The starting design is an 84-residue minibinder that lays its second, third and fourth helices against Si:ch1073-204b8.1, a protein from Percomorphaceae. All structures here are modeled, and every effect on binding is a prediction drawn from them, not a measurement.

Target: MAPILGEILSNLFHLPLSVVQAWSVLCAGHHNRVRACDVHGCGAFNSQRVNGLHKAVDLVCDDYSIINTPFSGSLAGPVSRKDPAGNQFDGVKLLSDEHCVKIFNIRPYRYFGPVTQGEALGYLLPLQERFSGITSHLELQMCDGTDPSPFI

Starting design: SLRELLRELERRPAGRPLPRPARRRFREGINAALREPARSDEELREKRELLKEIHERLRERGVSPPRDFKDGVADEAREEAAAR

This is the structural model for those sequences.
Amino acid sequence: MAPILGEILSNLFHLPLSVVQAWSVLCAGHHNRVRACDVHGCGAFNSQRVNGLHKAVDLVCDDYSIINTPFSGSLAGPVSRKDPAGNQFDGVKLLSDEHCVKIFNIRPYRYFGPVTQGEALGYLLPLQERFSGITSHLELQMCDGTDPSPFI
Amino acid sequence: SLRELLRELERRPAGRPLPRPARRRFREGINAALREPARSDEELREKRELLKEIHERLRERGVSPPRDFKDGVADEAREEAAAR
Repeated sequence: MAPILGEILSNLFHLPLSVVQAWSVLCAGHHNRVRACDVHGCGAFNSQRVNGLHKAVDLVCDDYSIINTPFSGSLAGPVSRKDPAGNQFDGVKLLSDEHCVKIFNIRPYRYFGPVTQGEALGYLLPLQERFSGITSHLELQMCDGTDPSPFI
Repeated sequence: SLRELLRELERRPAGRPLPRPARRRFREGINAALREPARSDEELREKRELLKEIHERLRERGVSPPRDFKDGVADEAREEAAAR
């Protein structure tokens, strides 16, 4: 009943299905909550950083939490970035026909191949062991640098 | 299972570096355990606690999983390409 009603309302209003669709929760046991501010910075998209704006969102996640796949697609290899202090953050790229993201501060169990929405992908690398006072999080970045917030 | 991996790791002497073949086996074992879906919120919490414990035991044996497990990425990519 409810899925049929949802499809009818979407068609009647000509809403694109992708606009009303949310990605699955990435951090198991959490709810895709954007990191607030701590002594190391703020997690919201476009928050001020040393060398510019934060072109990603940080999602609150306890160290070692299981990370689940936000949307079905294909893993497209390892990604890495450094902050201005030289700290390296590693992750994986995930893409589908509709979306492309990089997920940092995780250890995936593999770097290539198809994955299904909600499937376990890896676990959060322990951020509090590296940065005193930080709110543990993963970093979620759209491949084109746009704001992922509407999807989470 | 992560419990079996932890028990296996604890049987090795602390303070000695884990040999490279053993590092590969534990990396592969962790990956296999992560593929199994958790069946409850309790199991999710248990997996997190076990992963934390395993990381602490690995550090006691000279392994830093964020760094040392990256060495397998190129090998995994080559193995996937060869399987085609």

Helix 2 rests on target Tyr109 and Tyr123, helix 3 runs past target Tyr64 and Ile66, and helix 4 reaches target Asp90, Arg107, Tyr111 and Phe112. Below, residues belong to the binder unless marked as the target's.

## Candidate 1

Problem: Would adopting R35I+H55L improve predicted binding?

Solution: No, it is a large setback. Arg35 originally lies against target Tyr109, near the like charge of target Arg110. His55 contacts target Tyr64 and Tyr123 and hydrogen-bonds to the latter, which leucine cannot do. The candidate has no reliable placement, and either swap could be responsible.

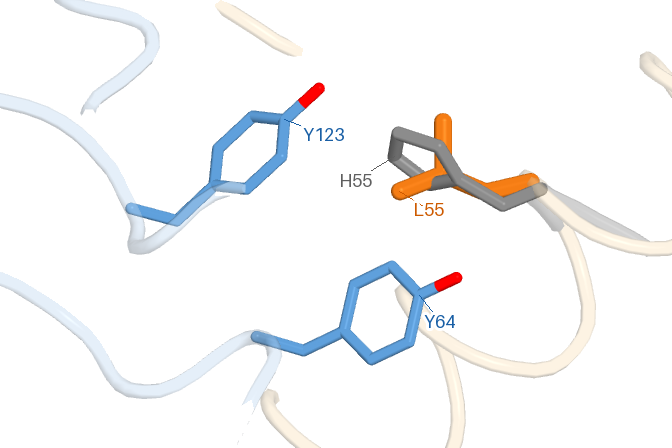
H55L beside target Tyr64 and Tyr123, with the candidate laid onto the earlier pose, the old side chain gray, the new one orange and target residues blue. Each close-up shows one of several predicted models, with close polar atoms joined by dashes; the text goes by what most predictions agree on, which may be fewer bonds.

## Candidate 2

Problem: Is the interaction likely to be reinforced by L51V+A77M?

Solution: No, it is likely undermined. Leu51 nestles against target Tyr64 and Tyr123, while Ala77 only grazes target Phe112. Valine may fall short of the rings, or methionine may crowd its neighbors, but the model is too uncertain to say.

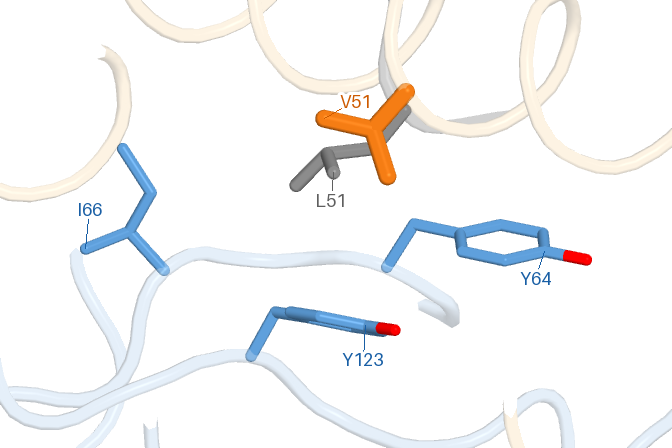
L51V with target Tyr64, Ile66 and Tyr123.

## Candidate 3

Problem: If I introduce G72A, does predicted binding go down?

Solution: No, it rises sharply. Gly72 has no stable contact, and alanine merely brushes target Tyr111. Nearby, however, Asp68 gains a salt bridge to target Arg107, and Phe69 shifts from that arginine onto target Asp90 and Tyr111. Alanine favors helices far more than glycine does, so it probably steadies helix 4 and positions these neighbors. G72A is carried forward.

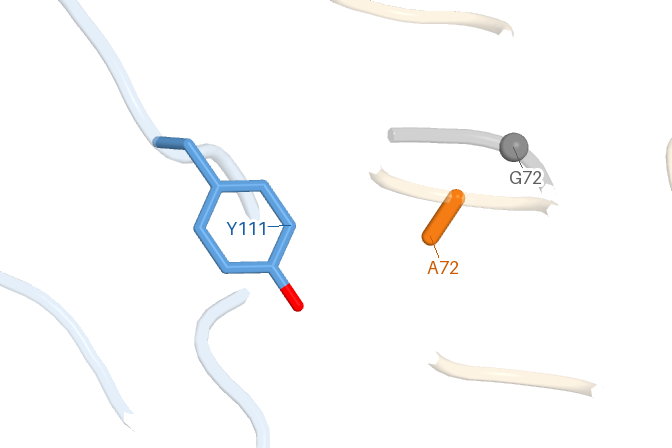
G72A next to target Tyr111.

## Candidate 4

Problem: Which direction does predicted binding move with F69W+A72S?

Solution: Downward. Trp69 leans on target Arg107, giving up phenylalanine's contacts with target Asp90 and Tyr111. Ser72 loses alanine's light touch on target Tyr111, and Arg27 leaves target Arg107. The larger ring may fit poorly, or serine may loosen the helix.

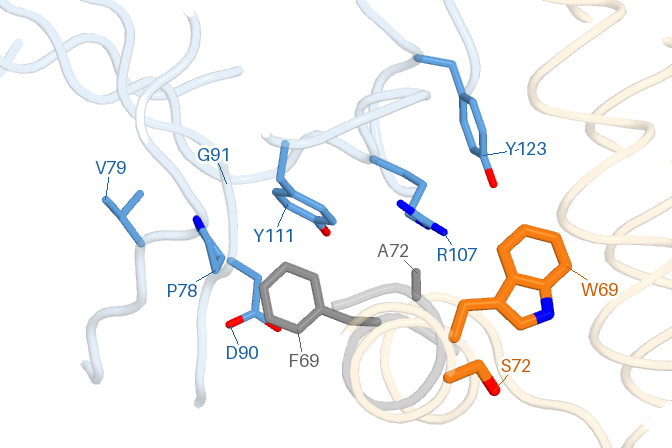
F69W+A72S among target Asp90, Arg107 and Tyr111.

## Candidate 5

Problem: Would trading the best design so far for the P66Y variant improve predicted binding?

Solution: No, it is a lateral change. Pro66 has no persistent contact in the best design so far. Tyrosine reaches target Leu125, Pro126 and Arg130, and hydrogen-bonds to target Asn105 and the backbone of target Pro126. Meanwhile Arg48 slips off target Asp63, and Glu76 off target Arg110, perhaps offsetting the gains. The swap is not kept.

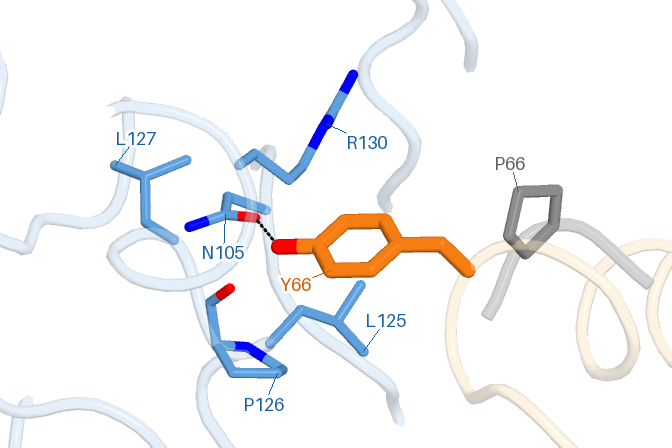
P66Y with target Asn105, Leu125, Pro126 and Arg130.

## Candidate 6

Problem: Is H55M+E80Y likely to strengthen the interaction?

Solution: No, it likely weakens it severely, leaving no trustworthy pose. Methionine lacks the ring that His55 sets against target Tyr64 and Tyr123, and cannot match its hydrogen bond. Tyrosine adds bulk where Glu80 meets target Phe112. Both histidine replacements fare badly, which suggests it matters, though each comes with another swap.

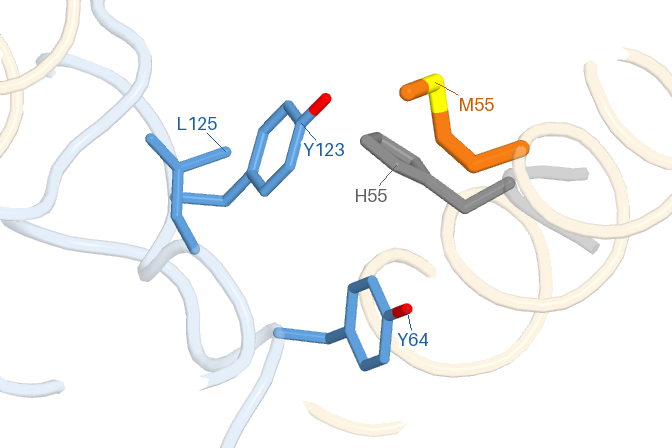
H55M near target Tyr64, Tyr123 and Leu125, with the candidate laid onto the earlier pose.

## Candidate 7

Problem: If I make the E76L swap, does modeled binding fall?

Solution: Yes, steeply. Glu76 lies along target Arg110, Tyr111 and Phe112, hydrogen-bonding to the backbone of the last two. Leucine touches only target Tyr111, and Phe69 loses its hold on that ring. Despite its aromatic residues, this loop seems to need a partner for its backbone NH groups, which a carboxylate supplies and leucine cannot.

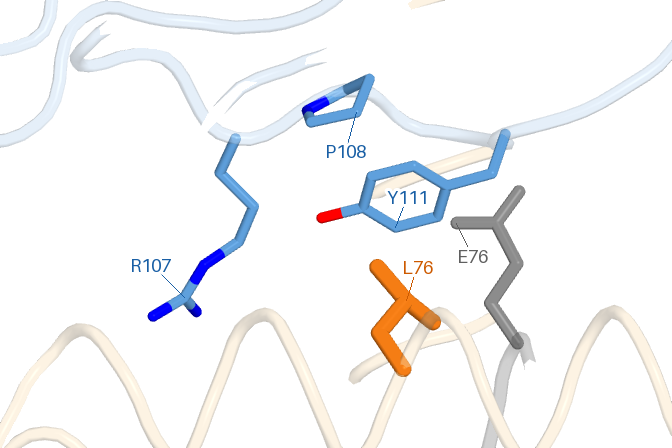
E76L near target Arg107, Pro108 and Tyr111, with the old binder laid onto the new pose.

## Candidate 8

Problem: Which way does K52N+F69T move computed binding?

Solution: Far downward, and the binder's position becomes uncertain. Both swaps shorten side chains that cover target surface: Lys52 on target Tyr64, and Phe69 on target Asp90 and Tyr111. Lost packing is a plausible cause, but it cannot be assigned to one site.

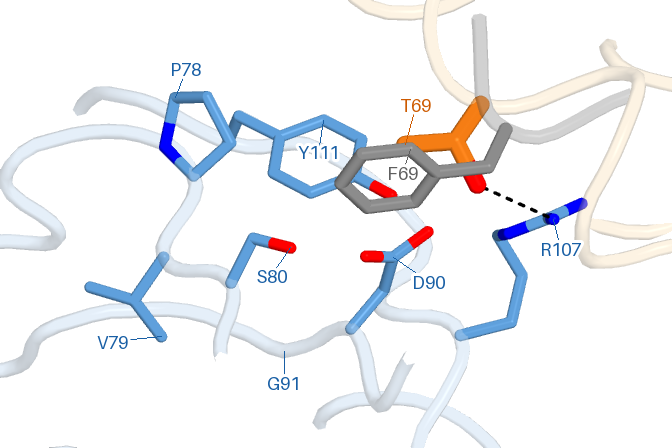
F69T with target Asp90, Arg107 and Tyr111.

## Candidate 9

Problem: Would switching to L51S give a better predicted binder?

Solution: No, it is a major setback, with no dependable pose. This swap stands alone, so it implicates position 51 directly. Leucine offers a hydrophobic surface to target Tyr64 and Tyr123, whereas small, polar serine probably leaves a gap beside them.

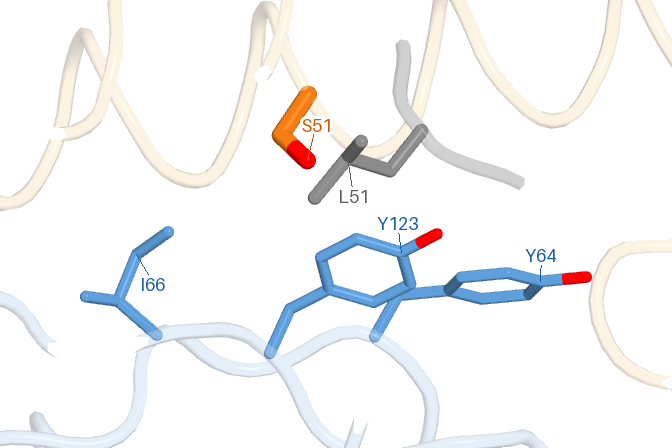
L51S with target Tyr64, Ile66 and Tyr123.

## Candidate 10

Problem: Is L34Q likely to reinforce the interaction?

Solution: No, it likely undermines it badly, and the model cannot settle on a placement. Leu34 sits against target Tyr109, Gly122 and Tyr123. Glutamine brings a polar amide to this largely nonpolar patch, where it would presumably shed water without finding good hydrogen-bond partners.

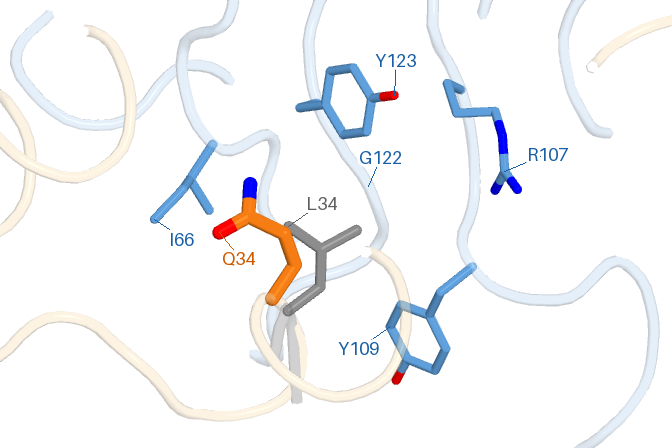
L34Q beside target Tyr109, Gly122 and Tyr123.

## Candidate 11

Problem: If I introduce N31D+E76A, does expected binding go down?

Solution: Yes, it drops. Asp31 stays against target Tyr109 but exchanges asparagine's hydrogen bond to that residue's backbone for a salt bridge to target Arg107. Asp68 loses its own bridge to the arginine, so one pairing simply replaces another. Ala76 touches only target Phe112, without glutamate's backbone bonds. That loss echoes E76L, although either swap may contribute.

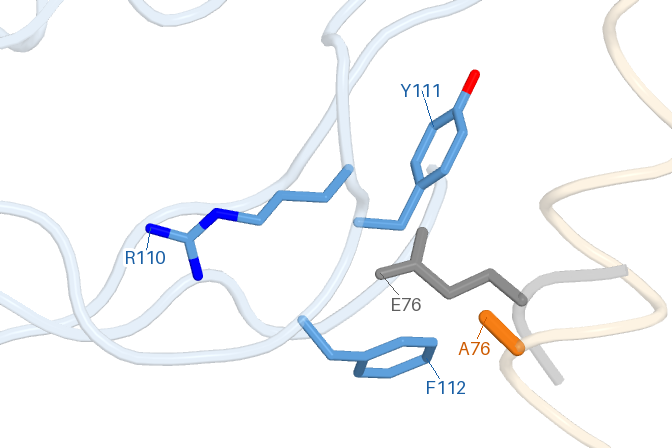
E76A with target Arg110, Tyr111 and Phe112.

## Candidate 12

Problem: In which direction does N31A shift predicted binding?

Solution: Neither; it stays about flat. Alanine still touches target Tyr109 but cannot make asparagine's hydrogen bond to its backbone. Arg27 moves from target Arg107 to target Tyr109, and His55 gains a hydrogen bond to target Arg107. The Asn31 bond appears dispensable, perhaps because its neighbors compensate. Asparagine stays.

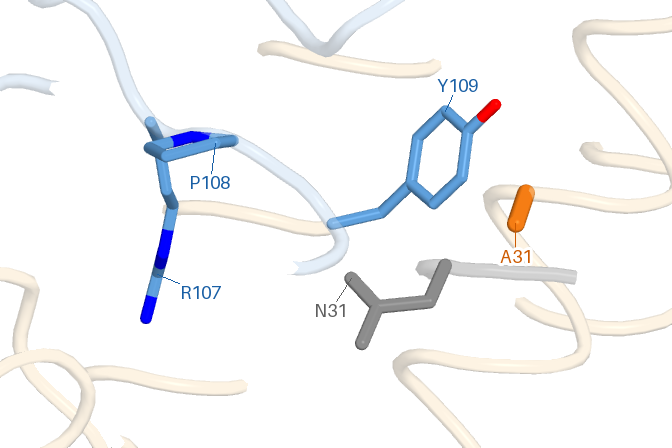
N31A with target Arg107, Pro108 and Tyr109.

## Candidate 13

Problem: Would replacing the best design so far with the L44P+R48Y variant improve modeled binding?

Solution: No, it is a heavy setback, without a credible pose. Leu44 rests on target Ala28 and Ile66, while Arg48 follows the target from Asp62 to Ser65 and forms a salt bridge with target Asp62. Proline tends to disrupt helices and tyrosine removes the positive charge, so either could do the damage.

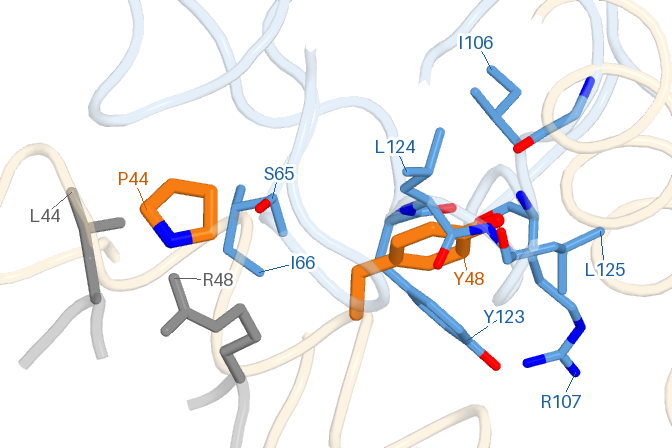
L44P+R48Y with target Ser65, Ile66 and Tyr123, the candidate laid onto the earlier pose.

## Candidate 14

Problem: Is the interaction likely to be strengthened by N31R+E80L?

Solution: No, it is likely much weakened, and no clear pose emerges. Arginine puts a long, positive side chain where Asn31 meets target Tyr109, close to target Arg107. Since alanine is tolerated here, crowding or repulsion is more plausible than the lost hydrogen bond. Replacing Glu80 beside target Phe112 could also be responsible.

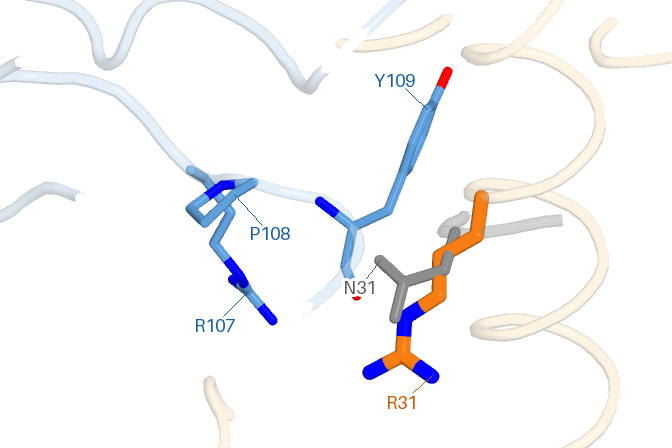
N31R near target Arg107, Pro108 and Tyr109.

## Candidate 15

Problem: If I combine P66Y+V73A, does predicted binding decline?

Solution: No, it goes up. Unlike proline, Tyr66 reaches target Leu125, Pro126 and Arg130, again bonding to the backbone of target Pro126. Ala73 keeps valine's contacts with target Pro78 and Tyr111. Phe69 adds target Gly91, while Arg48 trades its salt bridge for a hydrogen bond to the backbone of target Asp63.

P66Y alone is neutral, so V73A makes the difference, at least alongside Tyr66. A smaller, more helix-friendly side chain may let helix 4 seat better. Both swaps are carried forward.

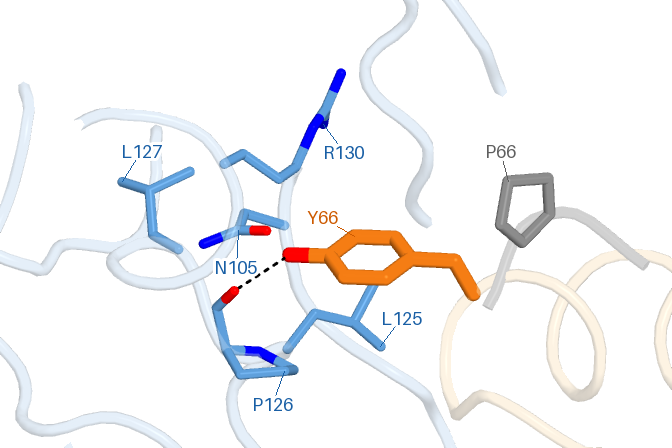
P66Y with target Leu125, Pro126 and Arg130.

## Candidate 16

Problem: Where does computed binding go with P13A+L34V?

Solution: Upward. Position 13 lies in a loop and makes no lasting target contact as either residue. Val34 gives up leucine's contacts with target Ile66 and Tyr109 and sits on target Gly122 and Tyr123. Ile30 now reaches target Tyr123, and Asn31 hydrogen-bonds to target Arg107. Unlike glutamine, valine keeps the site nonpolar, and it may let helix 2 settle closer, though an indirect effect of P13A remains possible. Both swaps are kept.

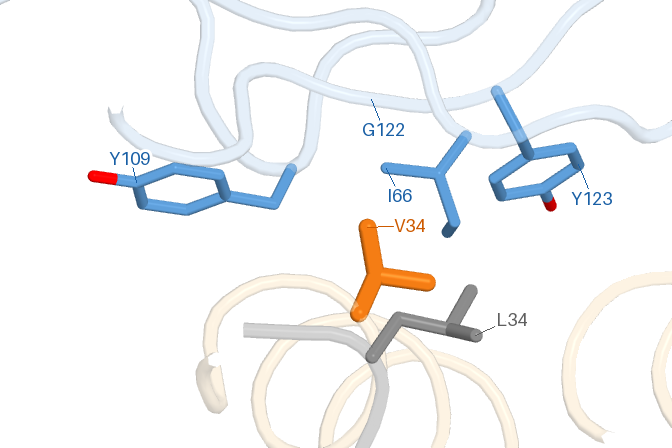
L34V with target Ile66, Tyr109, Gly122 and Tyr123.

## Candidate 17

Problem: Would moving to L51A+F69N improve predicted binding?

Solution: No, it is a setback. Ala51 keeps leucine's contact with target Tyr64 but loses target Tyr123. Phe69 spans target Asp90, Gly91, Ile106, Arg107, Pro108 and Tyr111, whereas asparagine touches target Arg107 and Leu125 and hydrogen-bonds to target Tyr111. Ala72 also leaves that tyrosine. The new polar contact apparently cannot repay the packing lost across both sites.

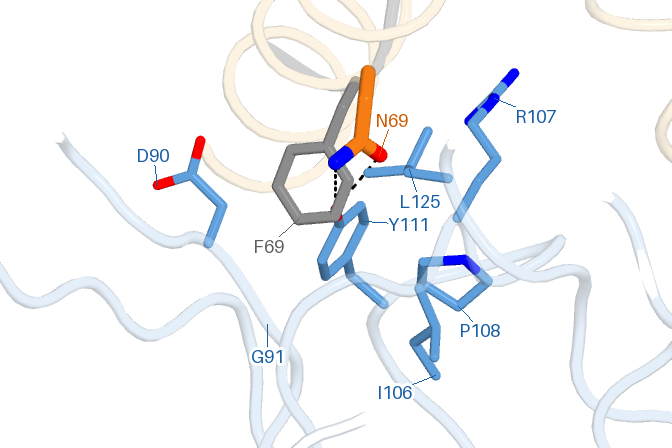
F69N among target Asp90, Arg107, Tyr111 and Leu125.

## What this target wants

The best design overall is candidate 16, which carries P13A+L34V+P66Y+G72A+V73A. It has a confidently modeled interface and is predicted to bind far better than the starting design.

Final design: SLRELLRELERRAAGRPLPRPARRRFREGINAAVREPARSDEELREKRELLKEIHERLRERGVSPYRDFKDAAADEAREEAAAR

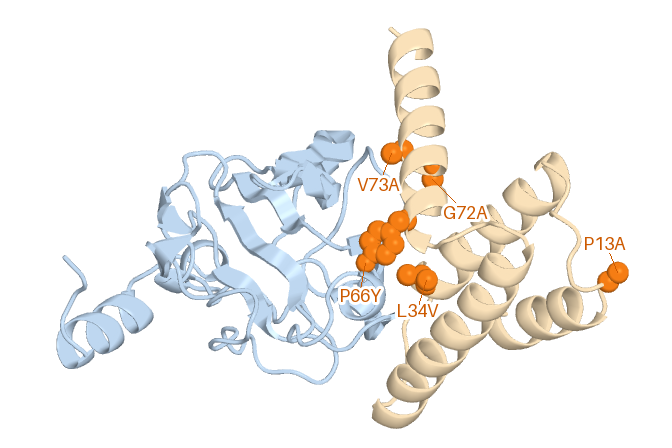
The final complex, with the target pale blue, the binder pale orange and side chains that differ from the start as orange spheres.

The predictions favor nonpolar side chains around target Tyr64 and Tyr123: leucine at binder position 51 and valine or leucine at 34. Beside them, His55 supplies both a ring and a hydrogen bond. On helix 4, they favor Glu76 against the backbone of the target's Tyr111 loop, and Phe69 between target Asp90, Arg107 and Tyr111. The case for His55 and Phe69 rests on paired swaps and is less certain.

Small helix-forming residues suit positions 72 and 73, with Ala72 giving the largest predicted gain. Tyr66 extends the interface to target Pro126 but brings no predicted benefit alone. Position 31 accepts asparagine or alanine. Salt bridges from Arg59, Asp68 and Lys70 to target Glu129, Arg107 and Asp90, respectively, complete the modeled interface, though none is tested directly.

The predictions argue most clearly against polar residues at 34 or 51, leucine at 76 and glycine at 72. More tentatively, they discourage shrinking Leu51, replacing His55 or Phe69, placing a charge at 31 and putting proline into helix 3.